Student: What is the target, and where does the binder sit?

Tutor: It is a carrier domain-containing protein from Alphaproteobacteria, possibly just one domain of it. The binder, a nanobody, covers a patch of helices and loops that mixes hydrophobic and charged residues. All structures and outcomes here are computed predictions, unverified by measurement.

Student: The target's sequence is: MDSTAATDPDAVKERILELARVILKCESVGSQDHFLDLGGDSLVAPVLAGRIETEFGTRPEMEDIFTRSFGELAELVSAASASRR

The starting nanobody is: EVQLVESGGGVVQPGGSLRLSCAASGFTGIFDLMYWYRQAAGIERELIASISSDGRTDYVDSVKGRFTISRDNSENTMYLQMNSLRAEDTGLYYCAAMRIYRRTRTVDTYWGQGTLVTVSS

In silico complex, binder last:
């Protein structure tokens, strides 16, 4: 597995937005968007969480996926990833 | 008030099996998502398995092929069958259940108190 995923907050955010775009099948995803507003559901949330874990070594809480903006989620992932390393 | 009560934890040797249960009371609907977390000493809790209301499941890599999550919506009960247990599976296992409110982007999350699983020789 590629372990070169950055803990740089901007790089983490860009990657999370791209993962969300692909998984939710959206044309674009911005940092102010929310998972539920873009058609996310309980089936897709674990898929997103798993991809984030694979790339960053930390799995976001399900509550955060359903309630936070993607920008906020990226901040949480950045912080957790940095602490873990 | 909603209550989740876990059961089925215990002490088992490596390679053994346990079946955990999580019974919900005080809720008359169907939870959108139910899931298991585990927490080893000194480590943040980790989600290990989840199951949606229609029965679709997801697992973290460390338990795939060994653990099976299931649910009985008529009894508001969730199960975790744990096979081929390893020392690293030792920890406190919590169930959680979630009701999702899309219109307000909010959730109600309910947690159990945890059941201890110890895998040791």
């Amino acid at each position: 597995m590629d372990s070169t995923a950055a803990t740089d907050p901007d790089a983490v955010k860009e990657r999370i937005l791209e993962l969300a775009r692909v998984i939710l099948k959206c044309e674009s995803v911005g940092s102010q968007d929310h998972f539920l507003d873009l058609g996310g559901d309980s089936l897709v949330a674990p898929v997103l969480a798993g991809r984030i874990e694979t790339e960053f070594g930390t799995r976001p809480e399900m509550e955060d996926i359903f309630t936070r903006s993607f920008g906020e989620l990226a901040e949480l992932v950045s912080a957790a990833s940095a602490s873990r390393r | 008030e909603v209550q989740l009560v876990e059961s089925g934890g215990g002490v088992v040797q490596p390679g053994g099996s346990l079946r955990l249960s999580c019974a919900a009371s005080g809720f008359t609907g169907i939870f959108d998502l139910m899931y298991w977390y585990r927490q080893a000493a000194g480590i943040e809790r980790e989600l290990i398995a989840s199951i949606s209301s229609d029965g679709r499941t997801d697992y973290v890599d460390s338990v795939k092929g060994r653990f099976t999550i299931s649910r009985d919506n008529s009894e508001n009960t969730m199960y975790l069958q744990m096979n081929s247990l390893r020392a690293e599976d030792t920890g406190l296992y919590y169930c959680a259940a979630m009701r999702i409110y899309r219109r307000t982007r909010t959730v109600d999350t309910y947690w159990g108190q945890g059941t201890l699983v110890t895998v040791s020789s």

How do they meet?

Tutor: Numbering runs sequentially along each chain, not by an antibody scheme. The binder's CDR3 loop lies across target H34, L36, D37 and a helix bearing M62, E63 and F66. CDR1 reaches target S42 and M62, CDR2 meets L43, P46 and R59, and the framework touches R59 and E61.

Student: How does R105Q/T109R alter recognition of the target?

Tutor: Predicted recognition worsens greatly. In CDR3, R105 had a hydrogen bond to target H34 and a salt bridge to D37, while T109 hydrogen-bonded to target E63. This candidate cannot be placed reliably, so there are no new contacts to explain the loss. The start remains the incumbent, our best design so far.

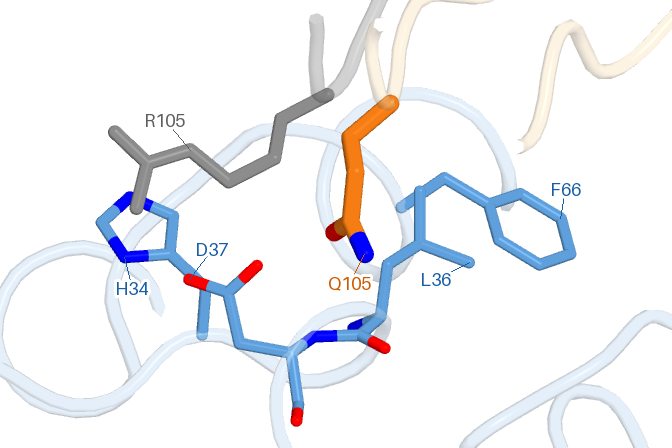
R105Q is overlaid on the earlier pose near target H34, L36 and D37, with the old side chain gray, the new one orange and target residues blue. Here and below, any dashes link polar atoms that lie close in one sampled model; some don't hold up in repeat predictions, and the text doesn't count them.

Student: What does D54E/R56V/R105Y do to affinity?

Tutor: It reduces predicted affinity. In CDR2, E54 gains contact with target L43, which V56 touches as R56 did. Y105 still lies against target H34 and D37, but trades the H34 hydrogen bond and D37 salt bridge for a hydrogen bond to D37. That trade may contribute, though no change is isolated.

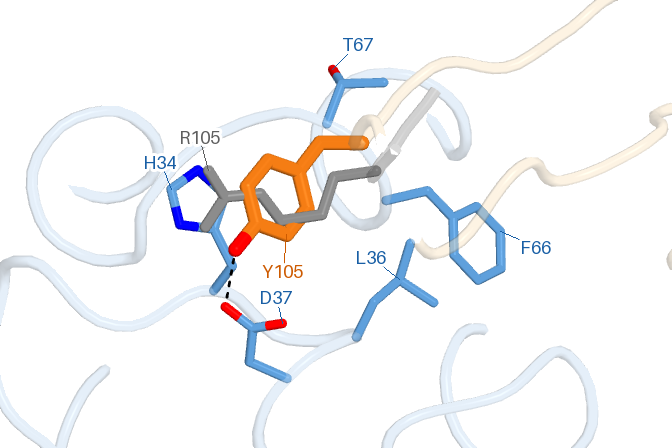
R105Y is shown beside target H34, L36 and D37.

Student: In which direction does R56N/R102K push binding?

Tutor: Predicted binding stays about level, so the incumbent stands. N56 keeps the contact with target L43. In CDR3, K102 still touches target L36 but lacks arginine's hydrogen bonds to the L36 and G40 backbone. Perhaps a long, positive side chain is enough here.

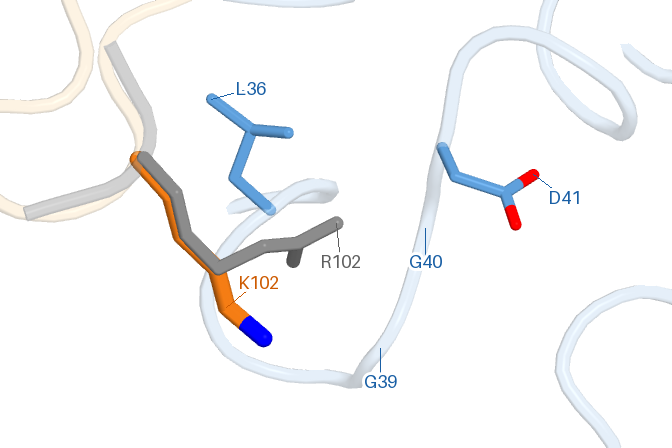
R102K is shown near target L36, G39, G40 and D41.

Student: Does L33D/R56L/R105A gain affinity?

Tutor: No, predicted affinity falls sharply, and no dependable pose emerges. In CDR1, L33 rested on target S42 and M62, where burying aspartate's charge could be costly. Alanine also cannot reproduce R105's polar bonds, so the blame cannot be assigned.

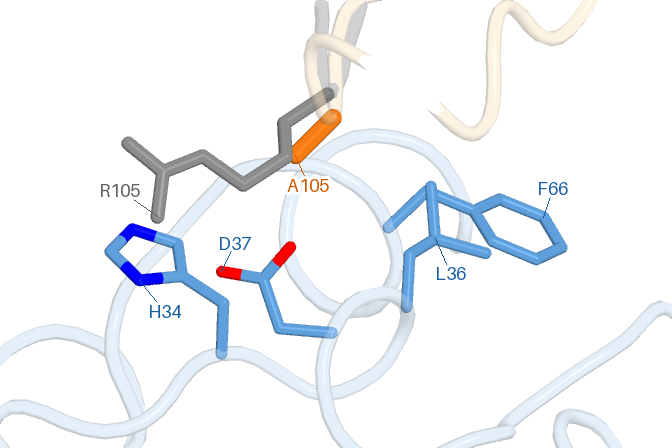
R105A is shown with target H34, L36 and D37.

Student: How does Y35M/S52N alter recognition?

Tutor: Predicted recognition improves, and this candidate becomes the incumbent. In CDR1, Y35 only grazed target M62, whereas M35 settles against it, plausibly because a flexible hydrophobic chain fits well. In CDR2, N52 makes fuller contact with target S42 than the shorter serine did. The pair wins despite losing a salt bridge between framework R45 and target E61.

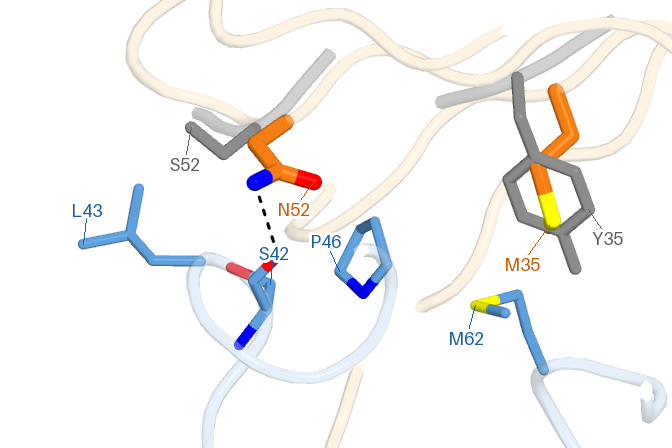
Y35M/S52N is shown with target S42, L43, P46 and M62.

Student: What does R56V/R105L/T106S do to affinity?

Tutor: It raises predicted affinity, and all three changes carry forward. L105 gives up arginine's polar bonds but keeps touching target H34 and D37 and adds L36, suggesting that hydrophobic packing can replace a salt bridge. V56 retains target L43, and S106, like threonine, only brushes target T67. The credit belongs to the set.

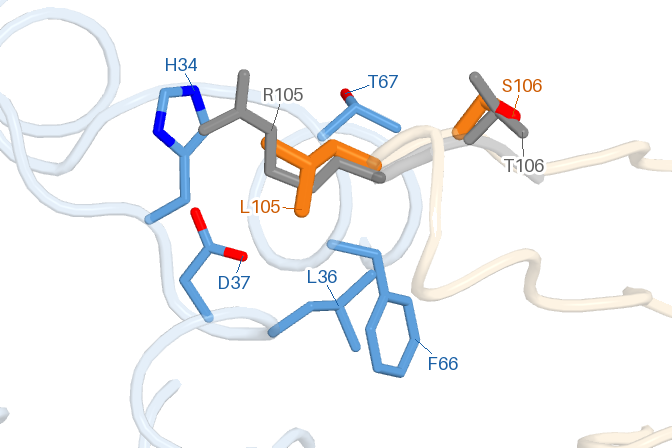
R105L/T106S is shown near target H34, L36, D37 and T67.

Student: Which way does N52S/L105R push binding?

Tutor: It stays roughly put in the prediction, so the incumbent keeps N52 and L105. R105 regains its salt bridge with target D37 but loses L36. Binder position 52 moves from target S42 to L43, while binder D32 and L33 recover contacts with S42. These exchanges may offset each other.

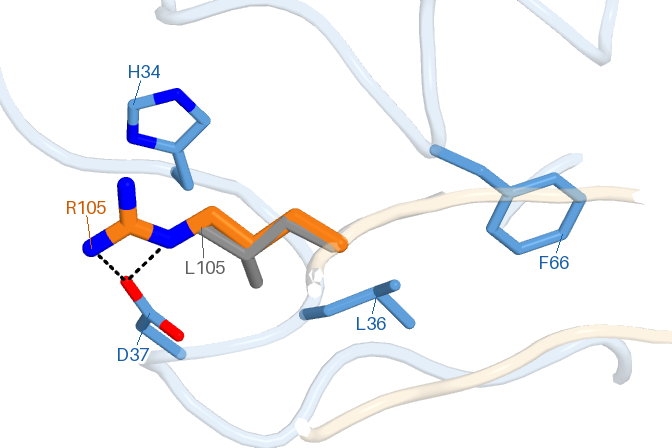
L105R is shown beside target H34, L36 and D37.

Student: Is L33F/D58R a gain-of-affinity pair?

Tutor: No, predicted affinity drops steeply, and the pose shifts. Binder position 33 trades target M62 for S42, and CDR2's position 58 leaves target P46 to skim G39 and L43. Binder M35 and M98 also lose target M62, and M98 loses E63. Extra bulk or the reversed charge may dislodge the binder from that helix.

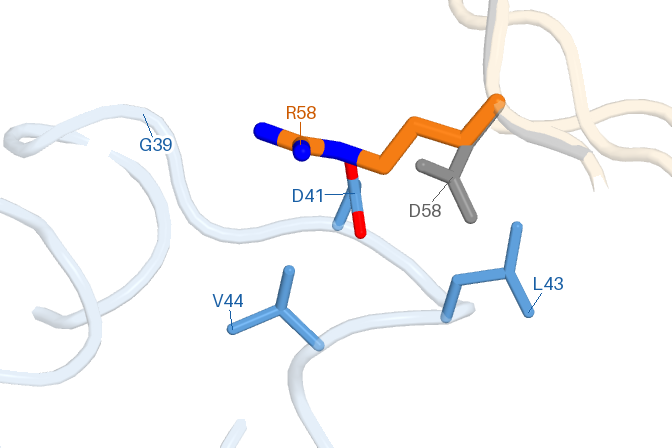
D58R is shown near target G39, D41, L43 and V44, with the old binder overlaid on the new pose.

Student: How does S106D/T109L affect recognition?

Tutor: Modelled recognition worsens. D106 stays at the fringe of target T67, while L109 presses against target E63, which T109 hardly reaches in the incumbent. A hydrocarbon beside a carboxylate, or an added negative charge near an acidic surface, could be unfavorable.

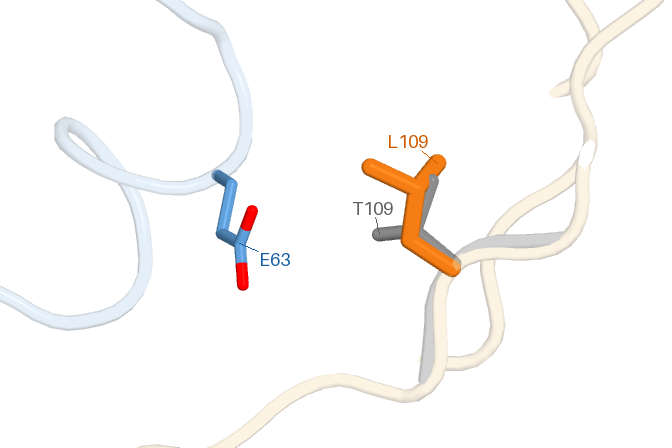
T109L is shown next to target E63.

Student: What does M35Y/N52S do to affinity?

Tutor: It reduces predicted affinity. Y35 contacts target M62 this time, as methionine did, and position 52 again exchanges target S42 for L43, with binder D32 and L33 regaining S42. The contacts do not clearly explain the loss, but this reversal supports keeping M35 and N52 together.

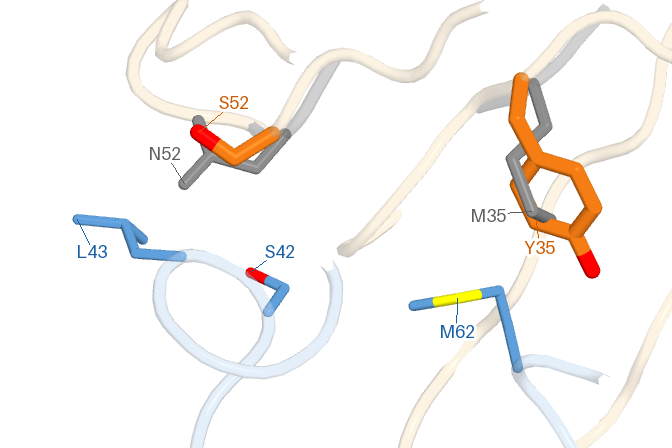
M35Y/N52S is shown with target S42, L43 and M62.

Student: In which direction does R102L/L105W push binding?

Tutor: Far downward, by prediction. L102 still touches target L36, but has neither arginine's charge nor its hydrogen bonds to the target backbone. W105 gains a hydrogen bond to target D37 and loses L36. Both changes may loosen the hold around that leucine.

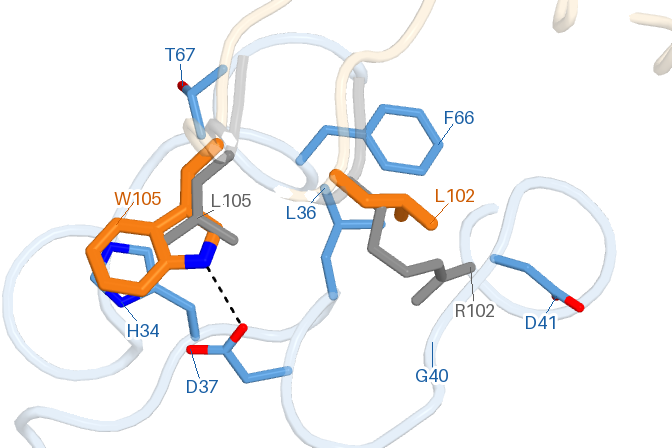
R102L/L105W is shown near target H34, L36, D37 and G40.

Student: Does D32T/D58T gain affinity?

Tutor: No, expected affinity declines. In CDR1, T32 only grazes target S42, as aspartate did, and T58 keeps the contact with target P46. Binder L33 even gains contact with S42, so the contacts leave this result unexplained.

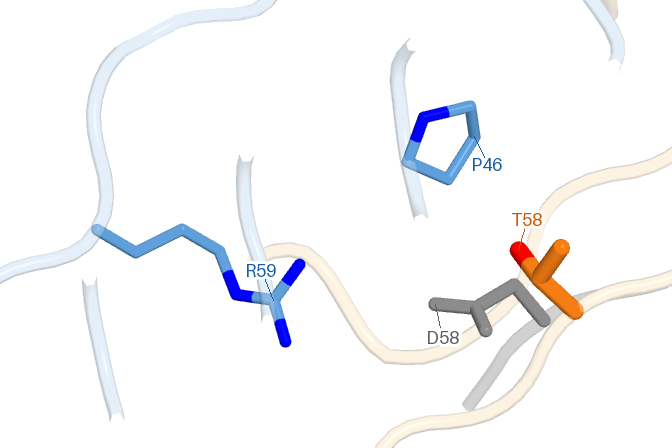
D58T is shown beside target P46 and R59.

Student: How does I100L/L105Y alter recognition?

Tutor: Predicted recognition becomes much worse. In CDR3, I100 bridged target L36 and F66, but L100 reaches only F66. Y105 keeps target H34 and D37 yet also lets go of L36. Leucine and isoleucine differ only in branching, so shape may matter here as well as hydrophobicity.

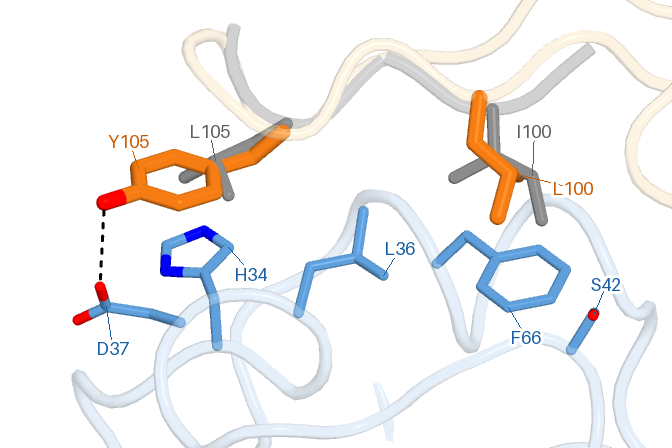
I100L/L105Y is shown with target H34, L36, D37 and F66.

Student: What does T57A/D58N do to affinity?

Tutor: It raises predicted affinity, and both CDR2 changes join the incumbent. Position 57 has no stable target contact before or after, and N58 rests on target P46 as aspartate did. Target S42 regains a backbone hydrogen bond from binder D32 and contact with L33. Removing a charge or subtly reshaping the loop might seat the binder better.

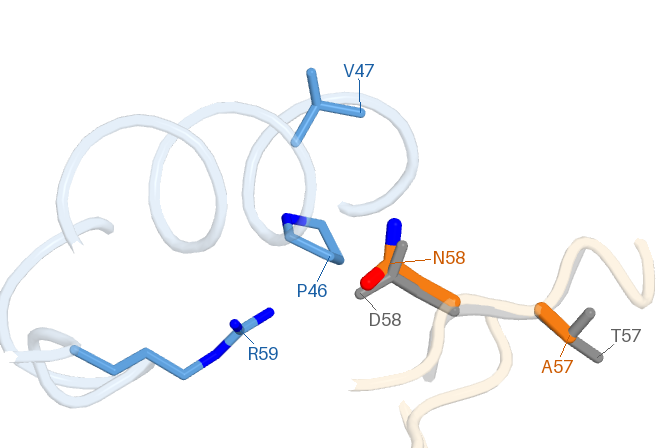
T57A/D58N is shown near target P46, V47 and R59.

Student: Which way does R102Y/L105Q push binding?

Tutor: Strongly downward, in the prediction. Y102 touches target L36 and D41 but forfeits the backbone hydrogen bonds to L36 and G40. Q105 gains a hydrogen bond to target D37 and loses H34. The new contacts apparently cannot replace the old.

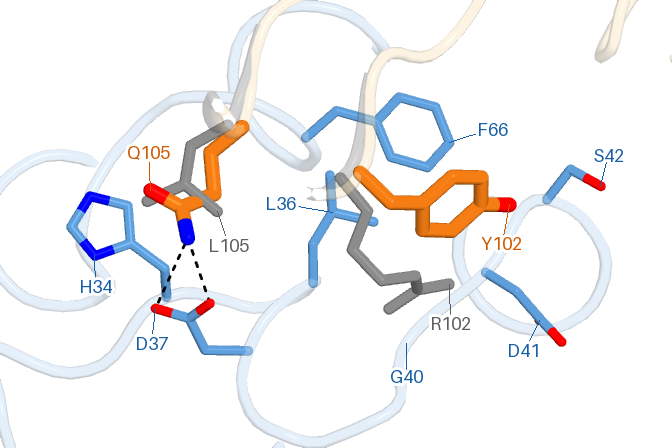
R102Y/L105Q is shown with target H34, L36, D37, G40 and D41.

Student: Is S50I/I100T/R102S a gain-of-affinity combination?

Tutor: No, computed affinity falls a long way. In CDR2, I50 reaches target P46 and M62, where serine only skimmed P46. However, T100 loses target L36, and S102 loses the backbone hydrogen bonds. Binder L105 also leaves L36, and framework L47 leaves target R59. The smaller CDR3 side chains may underfill their site.

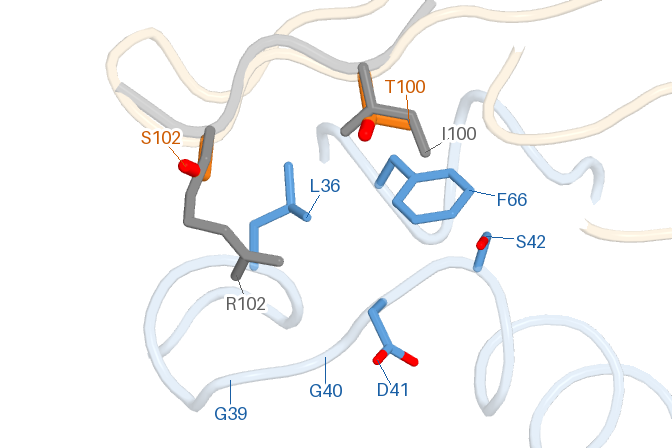
I100T/R102S is shown near target L36, G40 and F66.

Student: How does S50M/I100L/L105Q alter recognition?

Tutor: Predicted recognition worsens. M50 adds packing against target P46 and M62, but L100 and Q105 both lose target L36, and binder L47 loses target R59. Again, filling space at position 50 does not seem to offset losses elsewhere.

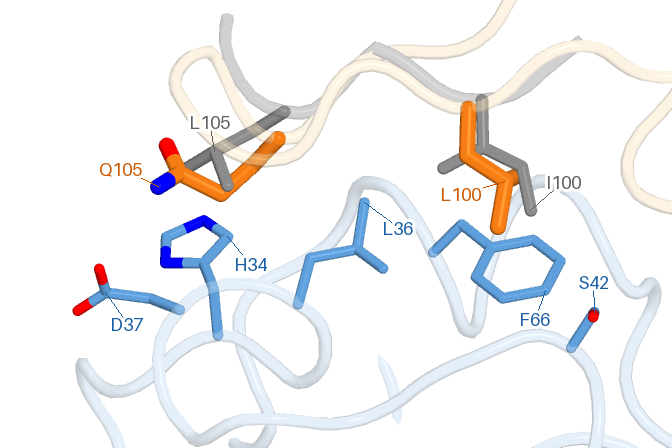
I100L/L105Q is shown with target H34, L36, D37 and F66.

Student: Which design is best overall?

Tutor: The incumbent carrying Y35M/S52N/R56V/T57A/D58N/R105L/T106S. It is predicted to bind far better than the start, with a confidently modelled interface.

Its sequence is: EVQLVESGGGVVQPGGSLRLSCAASGFTGIFDLMMWYRQAAGIERELIASINSDGVANYVDSVKGRFTISRDNSENTMYLQMNSLRAEDTGLYYCAAMRIYRRTLSVDTYWGQGTLVTVSS

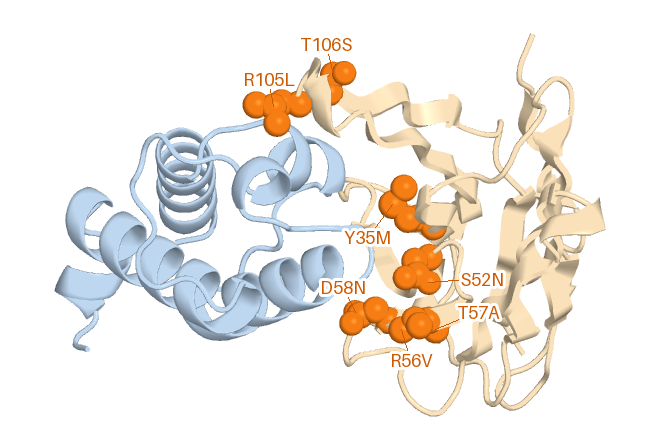
The final complex shows the target in pale blue and the binder in pale orange, with side chains that differ from the start as orange spheres.

Student: What does this target want from a binder?

Tutor: The predictions favor closely fitted hydrophobic side chains around target L36, M62 and F66. Binder I100 and L105 cover L36, while L33, M35, L47 and M98 gather on M62, and M98, I100 and V107 meet F66. They also favor a long, positive residue at binder position 102, where arginine hydrogen-bonds to the target backbone and lysine appears tolerated. In CDR2, the favored set is neutral, with N52, V56 and N58 against target S42, L43 and P46 respectively.

The predictions disfavor candidates with uncharged residues at binder position 102, leucine or threonine at 100, aromatics, glutamine or alanine at 105, aspartate or phenylalanine at 33, and arginine or threonine at 58. Because changes always come in groups, each preference is an inference. Overall, they favor preserving the fit around target L36 and M62 over adding contacts at its expense.